# Minibinder variants against a Marinimicrobia PD-(D/E)XK protein

The target is the PD-(D/E)XK endonuclease-like domain-containing protein from a Marinimicrobia bacterium.

Target sequence: MLDKNTHITFINPDESTFSYSQISTFKTCKEQYKIVYLDGHRKKDESIEAFMGKCVHGTLEWLYQKENMRRPYITFDKICKIYDNIWQDKWHNKIFIVDHNLLSNHFYAIGKRCLSNYYHKYGPIFDQKVYATELALNFNIEGKYQFRGVIDRLDQPEDGFWVIHDYKSGKRAMTQNMAKRDLQLAMYQIAVEQNYGPVKKISLTWHFLRNGVELTISHSSDEIQKFKNIISKNVKNIIKSSKNIENFYPKETVLCNWCYLWDECSAKFIPNPSKKAY

Starting binder sequence: MSLRILKEYADVLKEAIYDLKEFVDEFIRLVESGAPEEEIEYTKNQAIISAKQVIMFSKLIIEELEK

Predicted complex (target, then binder):
């Protein structure tokens, strides 16, 4: 009989920093979690959707850099030129397209749609009171679990007043009910409250850029405590599962078409479905 | 009138129509297969959002042409 001896816990919570991505990956596919977070395997491979999203986020980050917030009028042409430069600069041969009927220019146009929607709503003068962009914050759950998250943009309209902004370039927008239950968004509020508290008011605005819609939510202290309990439970489940490597197995779904770990995954019932974008 | 901006809006409109068709097709498929009501309603709302996007970019094209 093969030795199924329990491994020493692969995760030491005292030496680990957790993230929303870890929780989300663990829920989506435990094999993917193992490859990325336990084995430490990282690849440059990415979907064209993820690449386009990076380019859109980079353009909006550029828009709110301090040198650009001196309130010049910014034209849509200028925004498109910055997007074009980022796209060309970041392009690489590990980008893949799942839908073989589409080419990279289709997704390039989606990125311009995202930026056009944003410009139409907020341009040509971008004078929001931006505190930071791409803001990395550390925070703690229950005094036990260290977390790190990255916020796309944080605004401070007044002392003690915060607006968290998150940009989504995906095809599907959330509903209000989905947003109010979203764990990532709640984690951003927890992070800001711990790092910049006491907070008088905080809201979270999701920008569904491809759709041209926005959702704004805020969580009460009671709601935040419920989310802390959910986060803690998820981390405990990950730690418990990490005591035996056999707890990490593939879950085959349609999402496997977008999994960049195709070659590393143990469940290879079909050839890799993705198409290289170049 | 900017011809380059007009071309960009037209390219974007083509992409928005693609999304609208996909959500309408998905909605029809879900109804015909008897999917859960929550899933049907969600997809219906996505189709409506996509249709509003087509309207918006059509309006932007009109505005550019009228300059």
């Amino acid at each position: 009989m093969l030795d199924k001896n329990t491994h020493i816990t692969f995760i030491n919570p005292d030496e680990s920093t957790f993230s929303y991505s870890q929780i989300s990956t663990f829920k989506t596919c435990k094999e993917q979690y193992k490859i990325v977070y336990l084995d430490g395997h990282r690849k440059k491979d990415e979907s064209i959707e993820a690449f386009m999203g990076k380019c859109v986020h980079g353009t909006l980050e550029w828009l709110y850099q301090k040198e650009n917030m001196r309130r010049p009028y910014i034209t849509f042409d200028k925004i498109c030129k910055i997007y074009d430069n980022i796209w060309q600069d970041k392009w690489h041969n590990k980008i893949f397209i799942v839908d073989h009927n589409l080419l990279s220019n289709h997704f390039y146009a989606i990125g311009k749609r995202c930026l056009s929607n944003y410009y139409h709503k907020y341009g040509p003068i971008f004078d929001q009171k931006v505190y930071a962009t791409e803001l990395a914050l550390n925070f703690n759950i229950e005094g036990k679990y260290q977390f790190r998250g990255v916020i796309d943009r944080l605004d401070q309209p007044e002392d003690g007043f915060w607006v968290i902004h998150d940009y989504k370039s995906g095809k599907r927008a959330m509903t209000q009910n989905m947003a109010k239950r979203d764990l990532q968004l709640a984690m951003y509020q927890i992070a800001v409250e711990q790092n910049y508290g006491p907070v008088k008011k905080i809201s979270l605005t999701w920008h569904f850029l491809r759709n041209g819609v926005e959702l704004t939510i805020s969580h009460s202290s009671d709601e935040i405590q419920k989310f802390k309990n959910i986060i803690s439970k998820n981390v405990k489940n990950i730690i418990k599962s990490s005591k035996n490597i056999e707890n990490f197995y593939p879950k085959e779904t349609v999402l496997c078409n977008w999994c960049y770990l195709w070659d590393e995954c143990s469940a290879k019932f079909i050839p890799n479905p993705s198409k290289k974008a170049y | 009138m900017s011809l380059r901006i007009l071309k960009e809006y037209a390219d974007v409109l083509k992409e928005a129509i693609y999304d609208l068709k996909e959500f309408v097709d998905e909605f029809i498929r879900l109804v015909e297969s008897g999917a859960p009501e929550e899933e049907i309603e969600y997809t219906k709302n996505q189709a409506i959002i996509s249709a509003k996007q087509v309207i918006m970019f059509s309006k932007l094209i009109i505005e550019e042409l009228e300059k």

All structures and binding effects here are computed by a model, not measured.

## Both binder helices, facing target R113 and A173

Basically, the binder substitution Q53W pushes predicted binding far downward from the starting design. On helix 2, Q53 hydrogen-bonds to target R113, N117 and the backbone of N211, and also rests against R113 and N211. With tryptophan there, the model cannot place the binder reliably. The bulky ring probably neither fits this polar site nor replaces the amide's bonds. The starting design remains the incumbent, meaning the best so far and the base for each step.

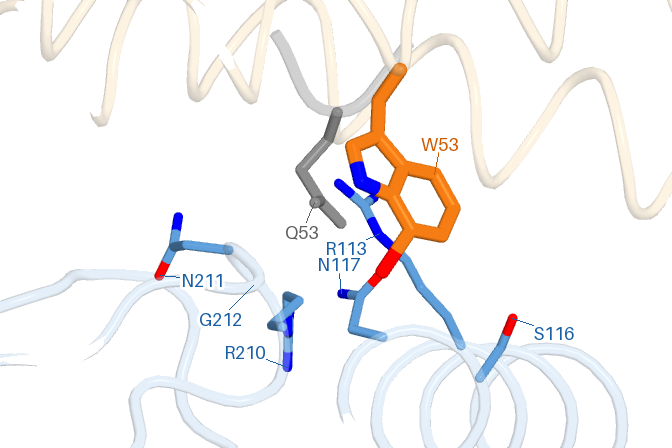
Q53W near target R113, N117 and N211, with the old side chain in gray, the new one in orange and target residues in blue. These views use one predicted model apiece and draw its polar contacts as dashes; some don't hold up in repeat predictions, and the text doesn't count them.

Our model estimates that V12G greatly diminishes binding, so valine stays. On helix 1, V12 lies against target K112 and R113, whose long aliphatic stems offer a nonpolar surface beneath their charged tips. The variant's binding mode is uncertain, but glycine presumably gives up this packing and may also loosen the helix.

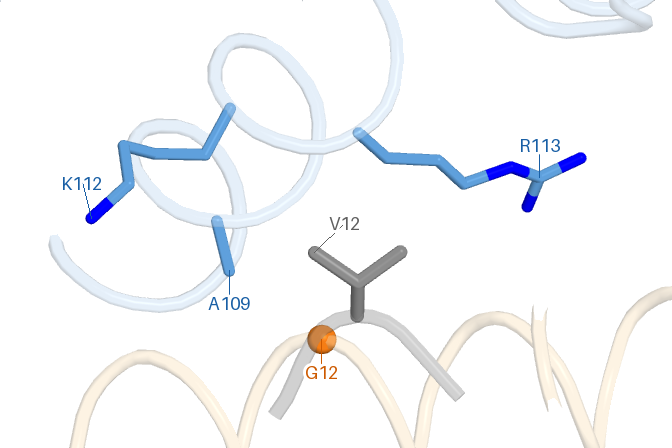
V12G beside target A109, K112 and R113.

Set against the incumbent, the Q46D variant is predicted to bind far worse and is dropped. Q46, on helix 2, hydrogen-bonds to the backbone of target A173, and the variant yields no dependable complex. Aspartate is shorter and lacks glutamine's side-chain hydrogen-bond donor, which may leave it unable to engage this loop.

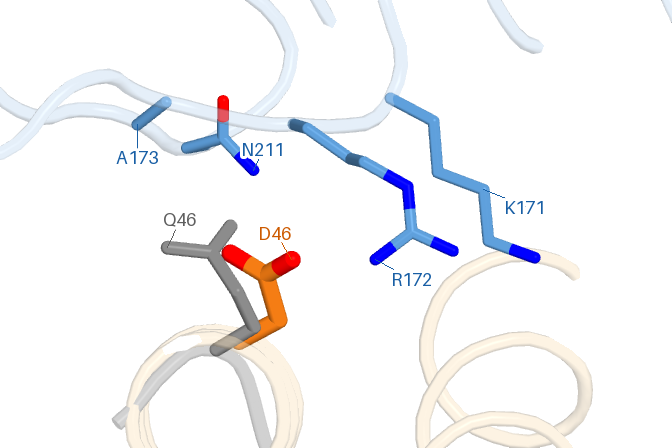
Q46D laid onto the earlier design's pose, near target K171, R172, A173 and N211.

## The N-terminus and helix 1

Introduce S2N and what you get is an improvement in predicted binding. S2, in the binder's N-terminal loop, has no lasting contact with the target, whereas N2 just grazes target D77. Binder R4 also gains packing against target K81. With so light a direct contact, the benefit may come partly from how the start of helix 1 settles. S2N is carried forward.

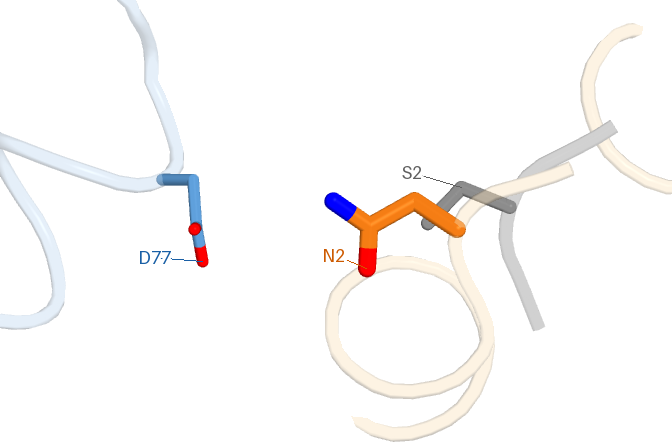
S2N next to target D77.

E15D leaves the binder's modelled hold on the target far looser than the incumbent's, and is not kept. In the incumbent, E15 hydrogen-bonds to target H106 and lies along H106, A109 and I110. D15 keeps only I110 of these and forms salt bridges with target R113 and R210, while binder R4 loses its packing on K81. The charge pairs apparently do not make up for reduced contact with the target helix.

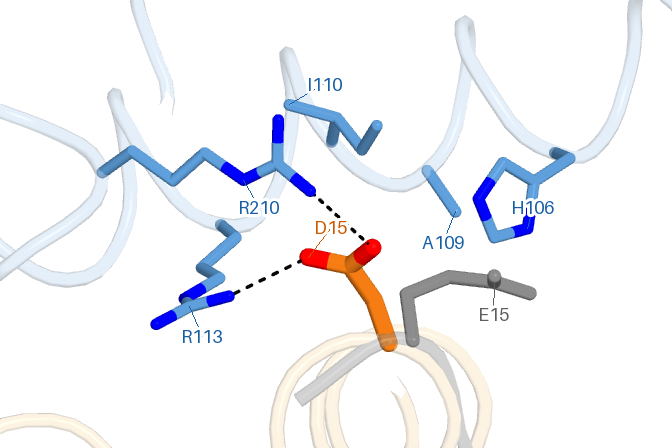
E15D among target H106, A109, I110, R113 and R210.

In the model, the E8L+D19N variant looks like a far worse binder than the incumbent, so neither substitution is retained. Binder E8 forms a salt bridge with target K112, though it sits near the like-charged D84. Binder D19 pairs with target R113 and R210 and touches K171. The variant has no trustworthy placement. Removing two acids from opposite a basic surface is a plausible cause, but this step cannot separate their effects.

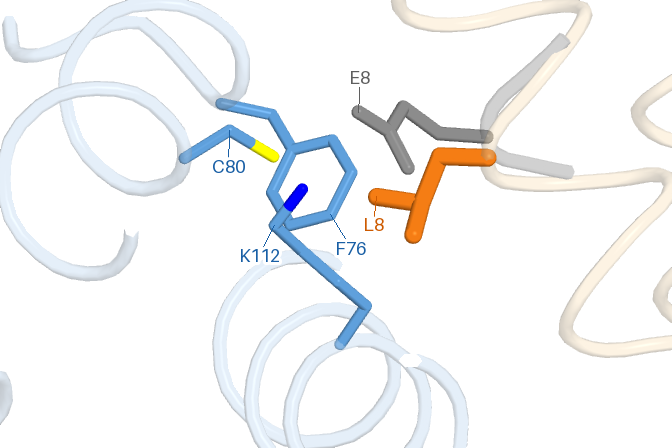
E8L laid onto the earlier design's pose, near target F76, C80 and K112.

Basically, V12I pushes predicted binding upward, and it joins S2N in the incumbent. I12 rests on the same target residues as valine, K112 and R113, so no new partner explains the gain. Its extra carbon may fill the space along their stems more fully, which would also fit the poor result with glycine.

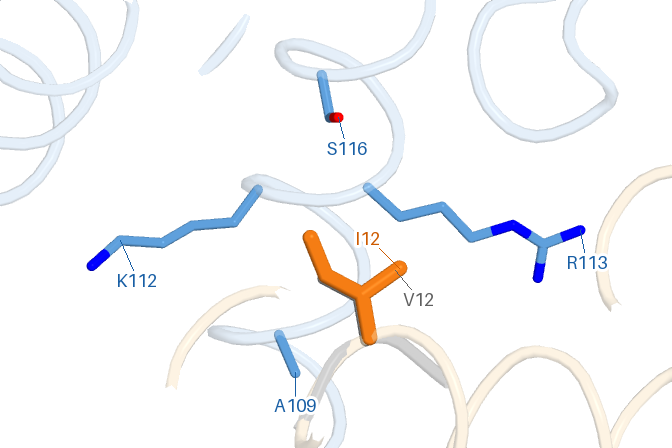
V12I beside target A109, K112, R113 and S116.

## Helix 1 at the target's K171 loop

Our model estimates that D19G sharply diminishes binding, and the incumbent stands. Glycine cannot reproduce the salt bridges from D19 to target R113 and R210, or its side-chain contact with K171, and no convincing bound arrangement emerges. Both variants that remove this charge fare badly, which suggests it matters. Neither is a clean test, since glycine also adds flexibility and D19N comes paired with E8L.

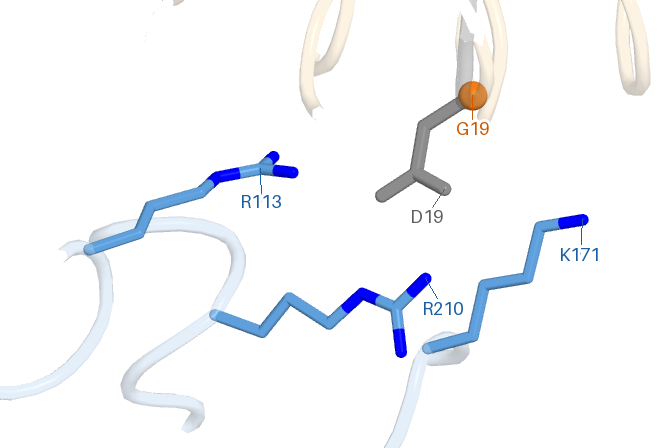
D19G laid onto the earlier design's pose, near target R113, K171 and R210.

Compared with the incumbent, the F23Y variant is judged far worse in predicted binding, so phenylalanine stays. F23 leans on target K171 and R172, whereas Y23 finds no consistent partner. Farther away, binder Y9 leaves target H120, binder Y18 leaves target L102, and binder R4 moves away from the like-charged target K112. The added hydroxyl may be hard to accommodate against the loop, shifting the whole helix.

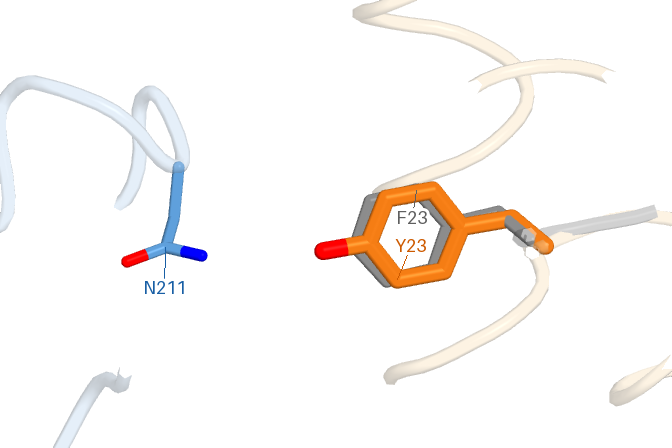
F23Y near target N211, with the old binder laid onto the new pose.

## Helix 1 at target K112

Introduce E8Y+I12Q and what you get is a steep decline in predicted binding, so the pair is discarded. Y8 touches target C80 and K112 but lacks the salt bridge that E8 makes with K112. Q12 keeps isoleucine's partners, target K112 and R113, and adds a hydrogen bond to S116. Elsewhere, binder R4 loses its salt bridge to target D84, and binder Y9 and Y18 come off target F76 and L102, respectively. The lost charge, a polar group in a nonpolar spot, or both could be responsible.

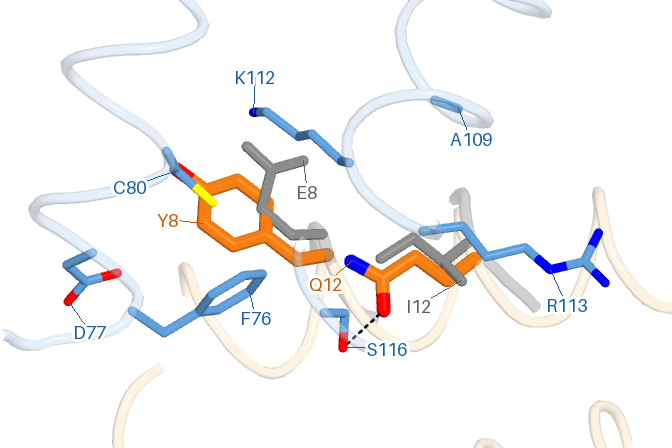
E8Y+I12Q with target residues including C80, K112, R113 and S116.

## Helix 2 at target N211 and H120

I49Y leaves the binder's predicted hold on the target about as it was, and the incumbent keeps isoleucine. I49 sits against target N211, while Y49 also reaches A173 and V213. The site seems to have room for a ring, but the wider contact brings no evident benefit.

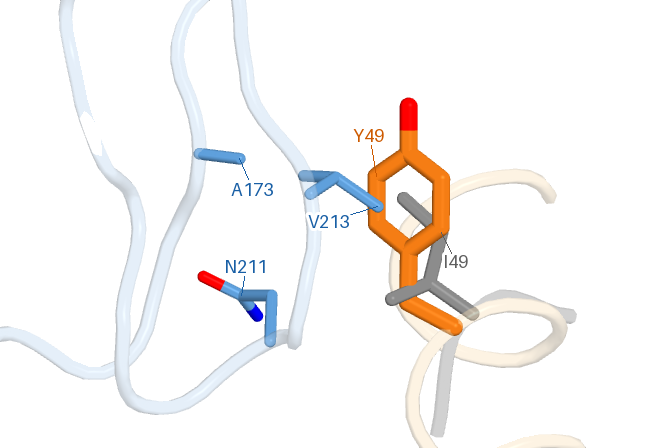
I49Y beside target A173, N211 and V213.

By prediction, the M56T variant looks like a much worse binder than the incumbent and is set aside. M56 lies against target H120. T56 hydrogen-bonds to that histidine instead and touches target F76. Meanwhile, binder R4 loses its salt bridge to target D84 and its closeness to K112, and binder D19 comes off target K171. Methionine's long, flexible chain may seat the binder in a way that short, branched threonine cannot.

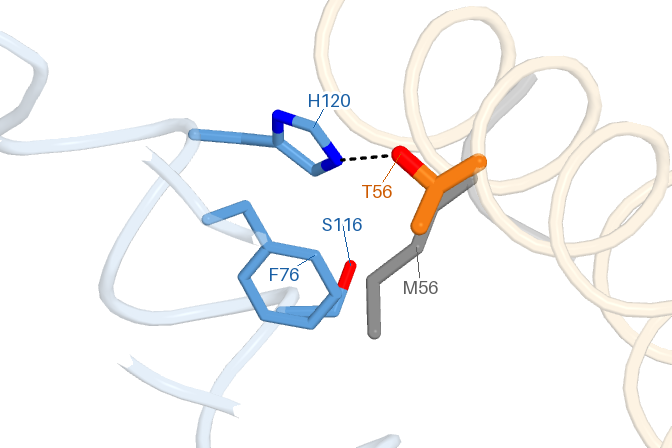
M56T near target F76, S116 and H120, with the old binder laid onto the new pose.

## Along the face of helix 1

Basically, Y9H+E15T pushes computed binding upward, and both substitutions enter the incumbent. Y9 contacts target F76 and H120, with a hydrogen bond to the latter. H9 keeps F76 and bonds to target S116 instead. In the design preceding this step, E15 touches target H106 and I110 and forms salt bridges with R113 and R210. T15 gives up those charge pairs, covers A109 as well as H106 and I110, and hydrogen-bonds to R113 through both side chain and backbone. As with E15D, fit against the target helix may matter more than charge here, although neither substitution can be credited alone.

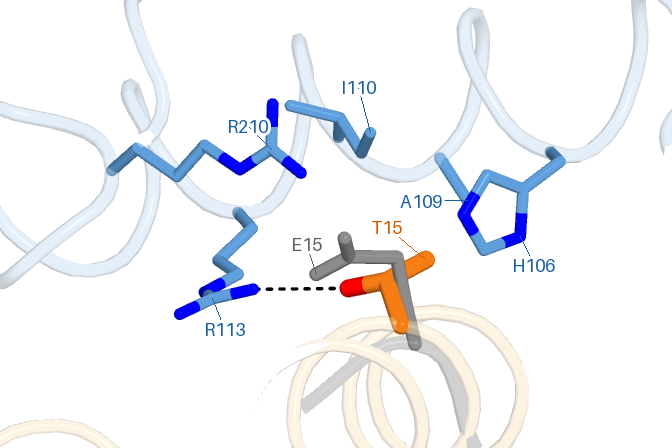
E15T among target H106, A109, I110, R113 and R210.

Our model estimates that I5P+E26V diminishes binding, so the incumbent is unchanged. Binder I5 nestles against target F76 and D77, and binder E26 forms a salt bridge with target R172. Neither replacement stays in contact with the target, and binder H9 loses both F76 and S116. Proline may distort the start of helix 1, and valine cannot pair with arginine, but the share of each is unknown.

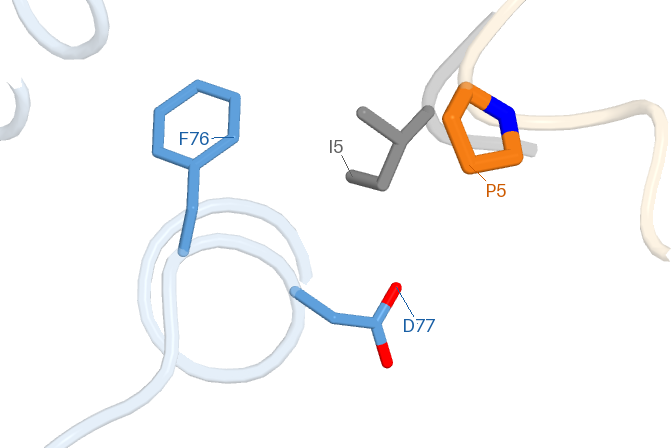
I5P beside target F76 and D77.

## The whole interface

The best design overall carries S2N+Y9H+V12I+E15T. It is predicted to bind far better than the starting design, and its interface is modelled with confidence.

Final binder sequence: MNLRILKEHADILKTAIYDLKEFVDEFIRLVESGAPEEEIEYTKNQAIISAKQVIMFSKLIIEELEK

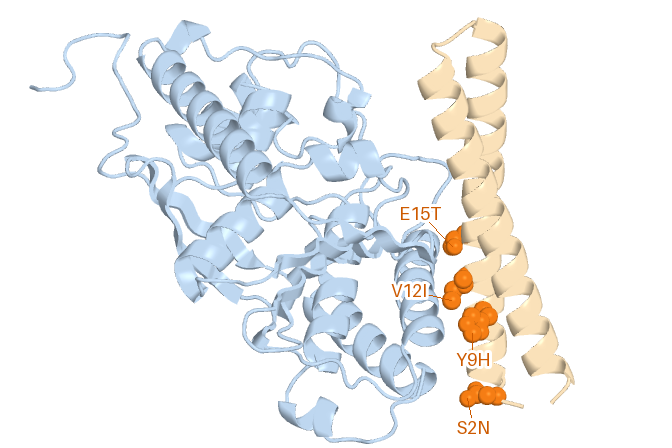
The final complex, with the target in pale blue, the binder in pale orange and the side chains that differ from the start as orange spheres.

On binder helix 1, the predictions favor acids facing the target's basic groups and nonpolar side chains lying along those same residues. D19 pairs with target R113 and R210, while E8 and E26, changed only in combinations, pair with target K112 and R172. Isoleucine is preferred to valine at position 12, and phenylalanine strongly to tyrosine at 23. H9 and T15 are favored together, as is N2 in the preceding loop.

On helix 2, they favor glutamine at 46 and 53 for hydrogen bonds to target loop backbones, with Q53 also engaging target R113 and N117, and methionine at 56 against target H120. Position 49 accepts isoleucine or tyrosine.

They argue against glycine at 12 or 19, aspartate at 15 or 46, tryptophan at 53 and threonine at 56, as well as the pairs E8L+D19N, E8Y+I12Q and I5P+E26V. A new hydrogen bond or salt bridge does not ensure better predicted binding, particularly when existing packing is lost.